A small serine sits on one helix of the target, with an aspartate a turn before it and a pair of methionines a turn after. The target is a DUF7716 domain-containing protein from an unclassified Pseudomonas, possibly a single domain of it, and the binder is a 123-residue nanobody. Nothing here is measured: every structure and binding effect is a computational prediction.

Target sequence: MLRNNQYYSLAEIIDDVRLQGNTGDDFCLYGQDREGMDLQQPYMVADYPDVVGDRVVNPDAVQAEGLGYVYSGQQFADVISVVMMQKPEAGYAECVRALDHYQEHDAFLEL

Starting nanobody: QVQLQESGGGLVQAGSSLRLACAATGSTFNFKVMGWYRQAPGKQRGMVAIIFSSGGTFYADSVKGRFTISRDNAKNTVYLQMNSLKPEDTATYYCHAHTNTLLYRSSEDDEYWGQGTQVTVSS

Modelled complex:
Amino acid sequence: MLRNNQYYSLAEIIDDVRLQGNTGDDFCLYGQDREGMDLQQPYMVADYPDVVGDRVVNPDAVQAEGLGYVYSGQQFADVISVVMMQKPEAGYAECVRALDHYQEHDAFLEL
Amino acid sequence: QVQLQESGGGLVQAGSSLRLACAATGSTFNFKVMGWYRQAPGKQRGMVAIIFSSGGTFYADSVKGRFTISRDNAKNTVYLQMNSLKPEDTATYYCHAHTNTLLYRSSEDDEYWGQGTQVTVSS
Repeated sequence: MLRNNQYYSLAEIIDDVRLQGNTGDDFCLYGQDREGMDLQQPYMVADYPDVVGDRVVNPDAVQAEGLGYVYSGQQFADVISVVMMQKPEAGYAECVRALDHYQEHDAFLEL
Repeated sequence: QVQLQESGGGLVQAGSSLRLACAATGSTFNFKVMGWYRQAPGKQRGMVAIIFSSGGTFYADSVKGRFTISRDNAKNTVYLQMNSLKPEDTATYYCHAHTNTLLYRSSEDDEYWGQGTQVTVSS
């Protein structure tokens, strides 16, 4: 469903995880510099960054677009799975709150 | 085929501790999620604790601070340390393992369950 070096809405990425079972092992989210996740903003899905020496190097397509790292795919998938386990009918707003909570607290949001 | 084998259940007095273990055999894959669920007579099966391969943990409110989940990925084994046991903890405890994160919408191919081990806590 998700293809690397492509833009998706946050809702599309959430749905790929929660409906298709994407584990997030093969992608990260990249986007504009801003606080928190935003349902109105597109994110680029692309490979995990490389580590060359002590430097982190984002994928070429990400650099070409001037985007920054936003979320690891693995952590993204883990957060969404905990939301859906707690509340199978959770909407996108609850998912965004949980994603923001995890980045701020290193802990899963309790609903 | 994949099998989950629980151990460590039993009959104990309130305030005691037990340690459950569950080993996965017959597979070379790492599970994305492992955990423990429990079911008392007349109740629905409910999550007790889960742990992701990355180390993230999530607990039911009723066991927070008393139970600790851990895993050994090299051994495909998950553990549940149960301290300060109460009669309300009496249940059959089931080991659960899942190849992806679709915990609320499992297919038969994505999840595995143990046969269950009885934990009985007397007053």

Residues are numbered sequentially along each chain, not by an antibody scheme. Every mutation is in the binder, and each variant is built on and compared with the best design so far, the incumbent.

## Variant 1: G56E

Does predicted binding survive G56E in CDR2 intact?

Result: No, it weakens. Glutamate adds bulk and charge where glycine allows a flexible backbone. Neither this variant nor the starting design docks convincingly, so contacts cannot explain the loss.

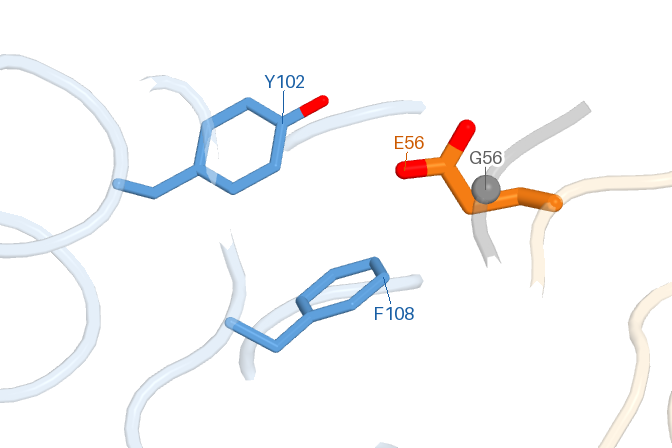
G56E near target Y102 and F108, with the old side chain gray, the new one orange and target residues blue. Throughout, dashed lines are the polar contacts of just the one model drawn; the discussion ignores those that don't recur across predictions.

## Variant 2: T101P

Does the CDR3 variant T101P gain or lose predicted affinity?

Result: It loses affinity. Proline removes a hydroxyl and a backbone NH and stiffens the loop, but without a reliable pose on either side the cause is unknown.

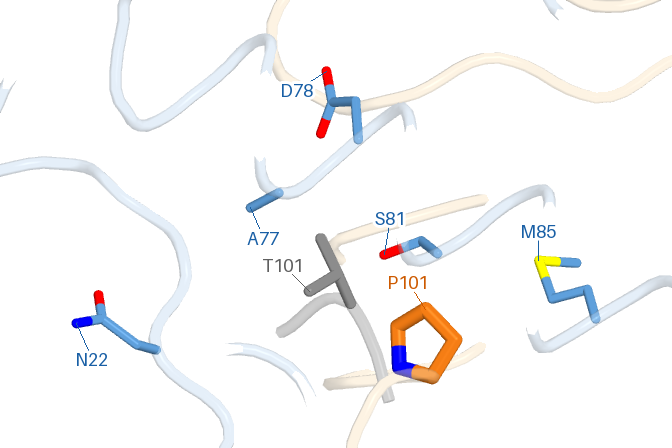
T101P near target A77, D78 and S81.

## Variant 3: Y104I

True or false: Y104I in CDR3 would boost predicted affinity.

Result: False; it goes down. A branched aliphatic group replaces the aromatic ring and its hydroxyl. There is still no dependable pose to interpret, and the starting design remains the incumbent.

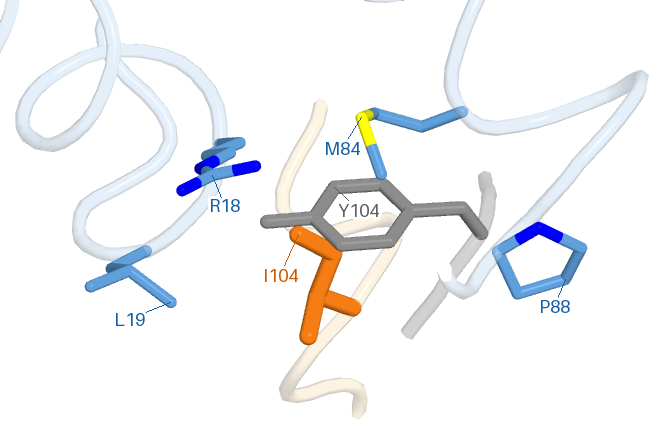
Y104I near target R18, L19 and M84, with the designs superimposed.

## Variant 4: S54A and T57K

Is predicted binding preserved, improved or reduced following S54A and T57K in CDR2?

Result: Greatly improved, and this variant becomes the incumbent. A credible pose now appears, in which binder A54 grazes target Q74, Q75, D78 and Y102, and binder K57 brushes target F108. Such light contacts hardly explain so large a gain. Dropping a hydroxyl or adding a positive charge may help the loop settle against this acidic target, but neither mutation is tested alone.

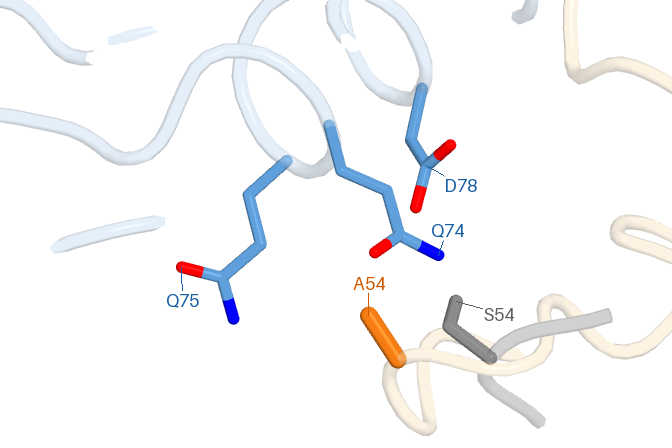
S54A near target Q74, Q75 and D78.

## Variant 5: H98N and S107T

Do H98N and S107T in CDR3 make the binder bind better in the model?

Result: Yes, binding goes up, and both mutations are carried forward. Neither position holds a steady target contact before or after, yet their neighbours rearrange. Binder T101 now packs against target T23, and binder L102 against target A77 and S81. Meanwhile binder N100 leaves T23, and binder Y104 loses its hydrogen bond to the backbone of target V17. The pair probably acts indirectly, by reshaping CDR3.

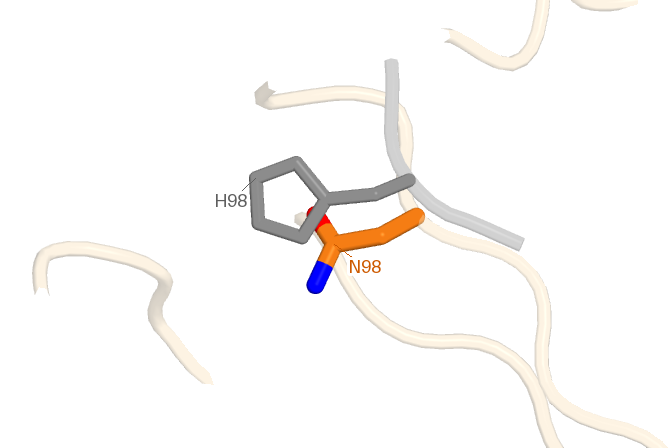
H98N, with no target residue close enough to be drawn.

## Variant 6: G56L and L102G

Does predicted binding survive G56L in CDR2 and L102G in CDR3 intact?

Result: No, it weakens sharply, and no reliable pose remains. In the incumbent, L102 nestles against target G21, T23, A77 and S81, while G56 skims target Y102 and F108. Glycine at 102 gives up that packing, and leucine at 56 may crowd the aromatic rings. Either could be responsible.

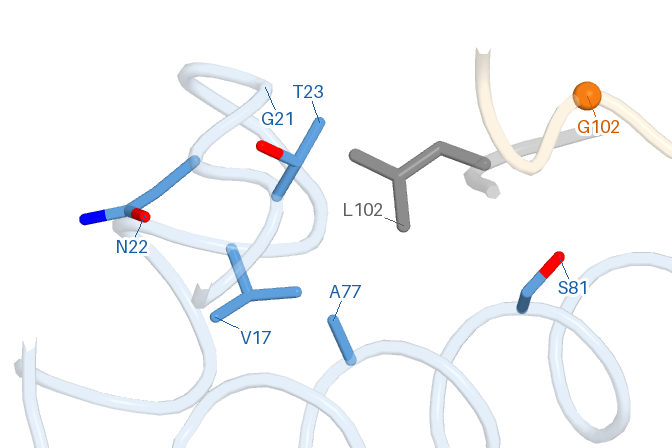
L102G near target V17, G21, T23, A77 and S81, with the designs superimposed.

## Variant 7: F52S and L102F

Does the variant with F52S in CDR2 and L102F in CDR3 gain or lose predicted affinity?

Result: It loses a great deal, along with its defined pose. Binder F52 normally lies against target D78, S81, V82 and F108, a surface serine is too small to cover. Phenylalanine may also fit poorly in the space L102 fills, though the effects cannot be separated.

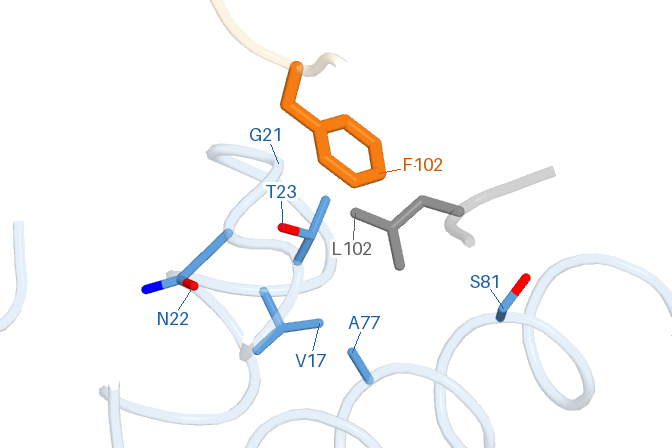
L102F near target G21, T23, A77 and S81, with the designs superimposed.

## Variant 8: L103Y

True or false: L103Y in CDR3 would raise predicted affinity.

Result: False; it falls steeply. The backbone of L103 hydrogen-bonds to target S81, whereas Y103 packs against target R18 and M84 in a shifted pose without that bond. Binder T101 comes away from target T23 and A77. Binder K32 trades its salt bridge with target D25 for one with D78, and also packs on T23 and bonds to its backbone. The larger ring seems to pull the loop out of place, and the new contacts do not compensate.

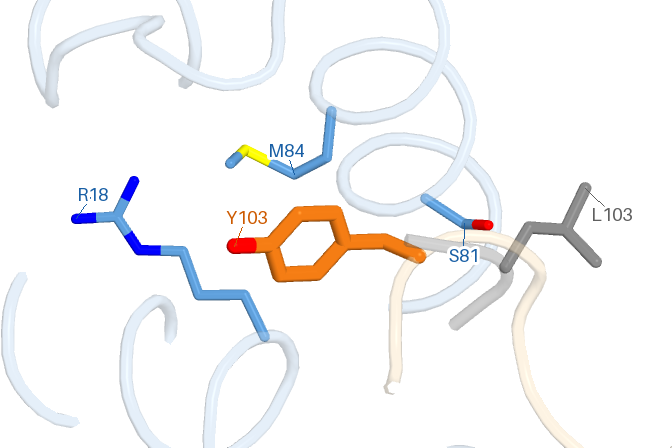
L103Y near target R18, S81 and M84, with the designs superimposed.

## Variant 9: K32D and G56S

Is predicted binding preserved, improved or reduced following K32D in CDR1 and G56S in CDR2?

Result: Greatly reduced, with no convincing pose. Binder K32 forms a salt bridge with target D25, so an aspartate would turn attraction into repulsion. That is a plausible cause, but replacing G56, which lightly touches target Y102 and F108, may contribute too.

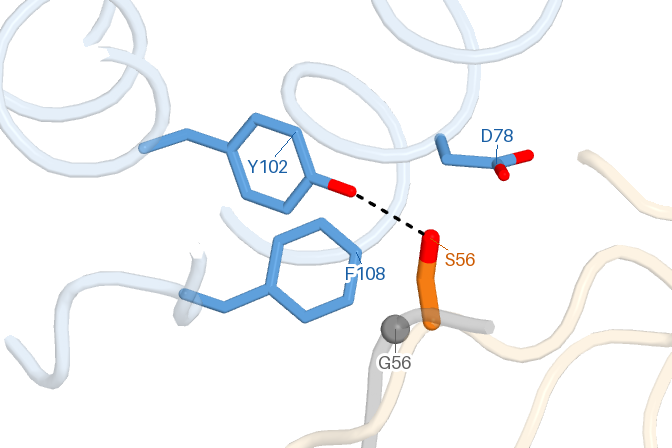
G56S near target D78, Y102 and F108.

## Variant 10: A54V and L102M

Do A54V in CDR2 and L102M in CDR3 improve modelled binding?

Result: No, it is far worse, and the binder no longer docks reliably. Valine adds bulk where A54 just reaches target Q75, D78 and Y102. Methionine keeps position 102 hydrophobic but lacks the branched shape that leucine presents to target G21, T23, A77 and S81. At least one of these spots appears sensitive to shape.

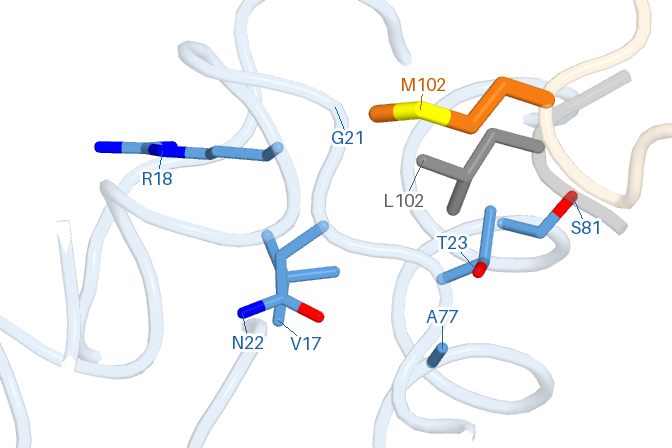
L102M near target V17, G21, T23, A77 and S81, with the designs superimposed.

## Variant 11: F52K

Does predicted binding survive F52K in CDR2 intact?

Result: No, it drops sharply and the pose becomes uncertain. This variant isolates position 52. Lysine could in principle pair with target D78, but it cannot offer the flat nonpolar face that phenylalanine lays against D78, S81, V82 and F108. Packing apparently matters more here than complementary charge.

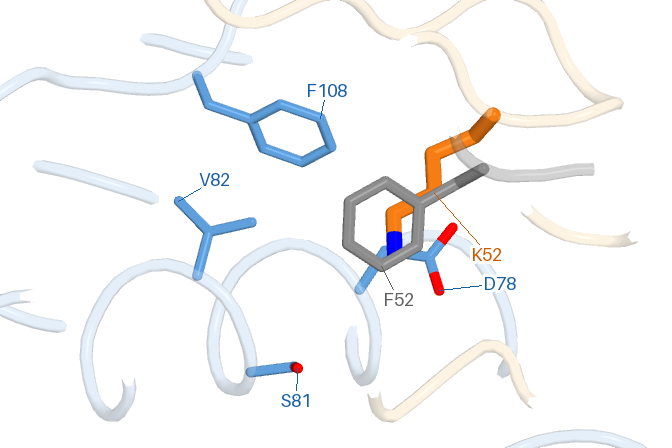
F52K near target D78, S81, V82 and F108.

## Variant 12: S53P and T101N

Does the variant with S53P in CDR2 and T101N in CDR3 gain or lose predicted affinity?

Result: It loses heavily and has no dependable pose. Binder T101 packs against target T23 and A77, hydrogen-bonds to D78, and bonds through its backbone to S81. The larger asparagine may not fit there. Binder S53 has no steady contact, but proline could distort the loop right beside F52.

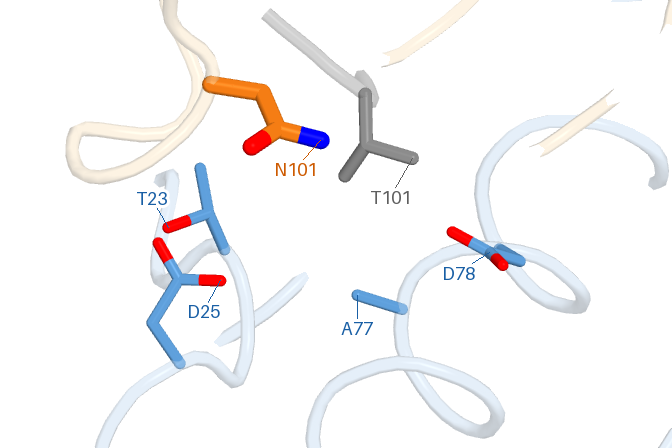
T101N near target T23, D25, A77 and D78, with the designs superimposed.

## Variant 13: F52I and L102H

True or false: F52I in CDR2 with L102H in CDR3 would boost predicted affinity.

Result: False; it goes far down, and no clear pose is found. Isoleucine is hydrophobic but lacks the ring that meets target V82 and F108. Histidine brings a polar ring to leucine's place beside target T23 and A77. Both changes could disturb packing.

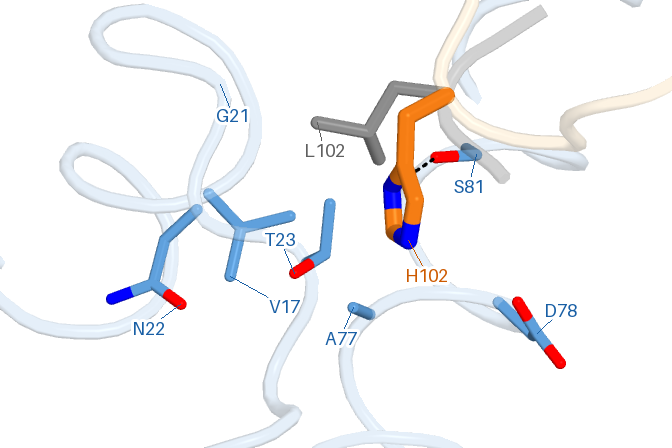
L102H near target V17, G21, T23, A77 and S81.

## Variant 14: R105L

Is predicted binding preserved, improved or reduced following R105L in CDR3?

Result: Improved, and this variant becomes the incumbent. R105 hydrogen-bonds to the backbone of target L19 and packs on G21, while L105 only brushes R18 and G21. Contacts alone do not explain the gain. Removing a positive charge near target R18 may help, or leucine may let the loop sit better.

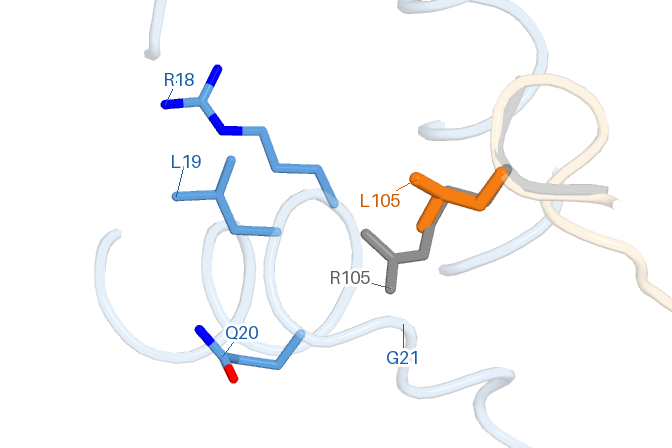
R105L near target R18, L19, Q20 and G21.

## Variant 15: F52Y and A54N

Do F52Y and A54N in CDR2 make the binder bind better in the model?

Result: No, it binds far worse and adopts a different pose. Position 52 leaves target D78, S81, V82 and F108 for G68 and Y69, while position 54 moves from the edge of target Q75 and D78 to pack on D33. The original site may have no room for tyrosine's hydroxyl, for the larger asparagine, or for either.

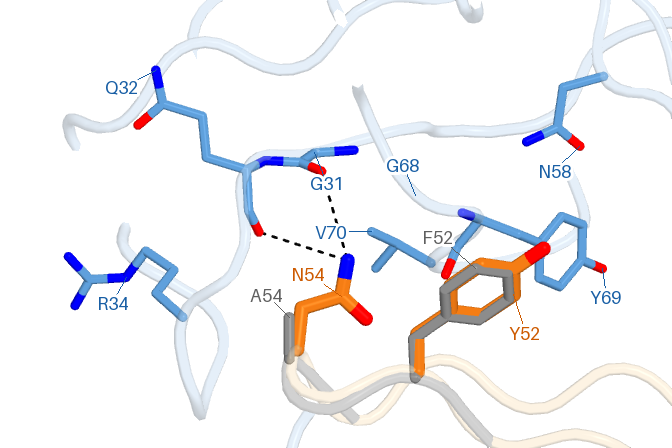
F52Y and A54N near target Q32, R34, G68 and Y69, with the designs superimposed.

## Variant 16: I50V and F58Q

Does predicted binding survive I50V and F58Q in CDR2 intact?

Result: No, it weakens greatly. Binder I50 packs against target M85, a contact the shorter valine does not hold. Binder F58 rests on target V82, Q86 and F108, which glutamine only grazes. Binder L102 also loses its packing on target T23. Both mutations thin the nonpolar interface, and their shares of the loss are unknown.

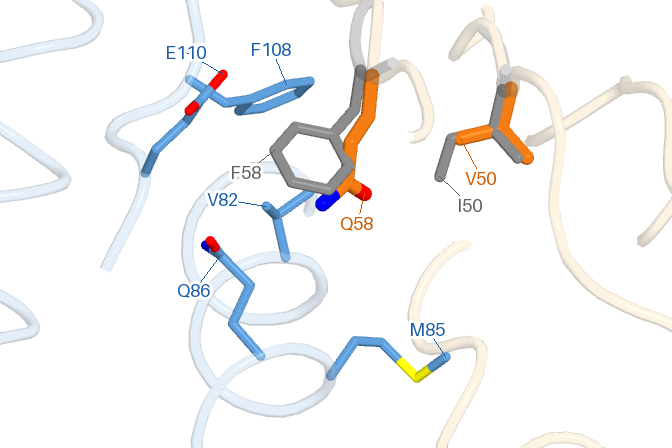
I50V and F58Q near target V82, M85, Q86 and F108.

## Variant 17: L102H and L103N

Does the CDR3 variant with L102H and L103N gain or lose predicted affinity?

Result: It loses a great deal and fails to dock convincingly. In the incumbent, L102 packs against target V17, G21, T23, A77 and S81, while L103 packs on M85 and bonds through its backbone to S81. Polar replacements probably suit these largely nonpolar contacts poorly.

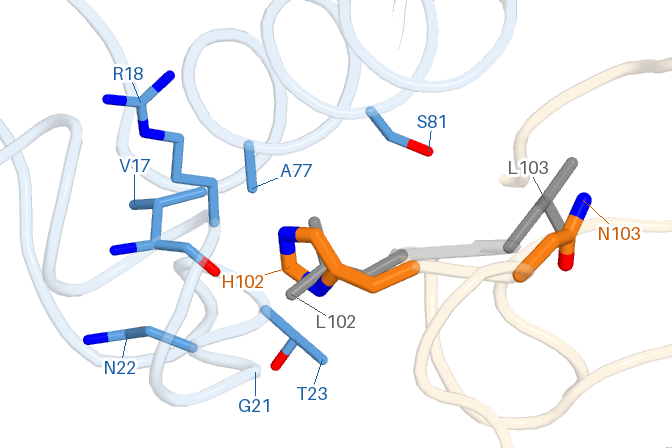
L102H and L103N near target V17, G21, T23, A77 and S81.

## Variant 18: T101S

True or false: T101S in CDR3 would boost predicted affinity.

Result: False; it stays about level, and the incumbent keeps T101. Serine retains the backbone hydrogen bond to target S81 but gives up threonine's packing on T23 and A77 and its hydrogen bond to D78. Those contacts therefore seem dispensable, so their loss alone is unlikely to explain variant 12.

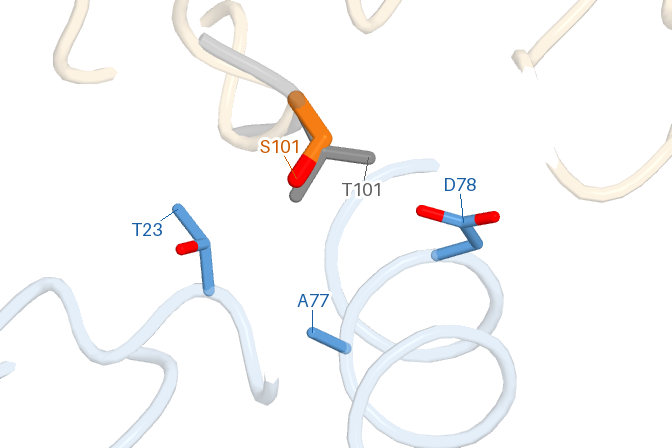
T101S near target T23, A77 and D78.

## The best design

Variant 14 is the best overall, carrying S54A, T57K, H98N, R105L and S107T. Its predicted binding is far better than that of the start, although the modelled interface is only moderately confident.

Final nanobody: QVQLQESGGGLVQAGSSLRLACAATGSTFNFKVMGWYRQAPGKQRGMVAIIFSAGGKFYADSVKGRFTISRDNAKNTVYLQMNSLKPEDTATYYCHANTNTLLYLSTEDDEYWGQGTQVTVSS

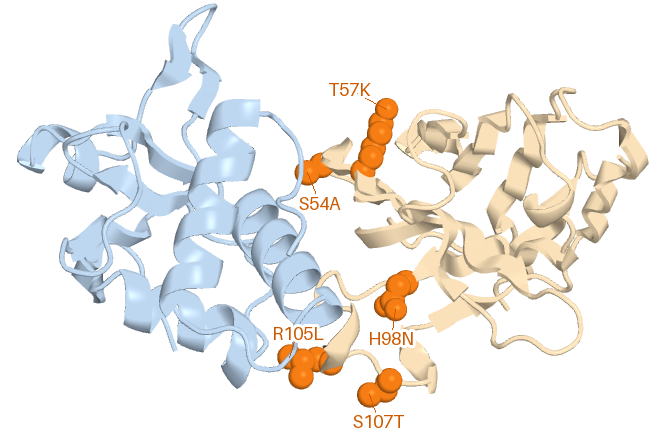
The final complex, with the target pale blue, the binder pale orange and side chains that differ from the start as orange spheres.

## What this target wants

The predictions favor nonpolar packing along the target helix around S81. On the CDR2 side, binder F52 and F58 cover target V82 and F108, and binder I50 reaches target M85. Phenylalanine at 52 has the most direct support, since lysine alone is enough to lose the pose.

In CDR3, they favor a small threonine or serine at 101 and leucines at 102 and 103, with the backbones of 101 and 103 bonded to target S81. Binder Y104 packs against target R18, S81 and M84 and bonds to the R18 backbone. At 105, leucine does better than arginine.

At the rim, binder K32 pairs with target D25, and binder K64 with target E110. Binder D61 also lies near E110, a possible repulsion that remains untested.

The predictions disfavor tyrosine at 103 and lysine at 52. Mostly from paired mutations, they also argue against replacing G56 or L102, enlarging A54, reversing the charge at 32, or thinning the side chains at 50 and 58. The gains come from positions with little or no target contact in their new form, which suggests keeping the packed core and tuning the loops around it.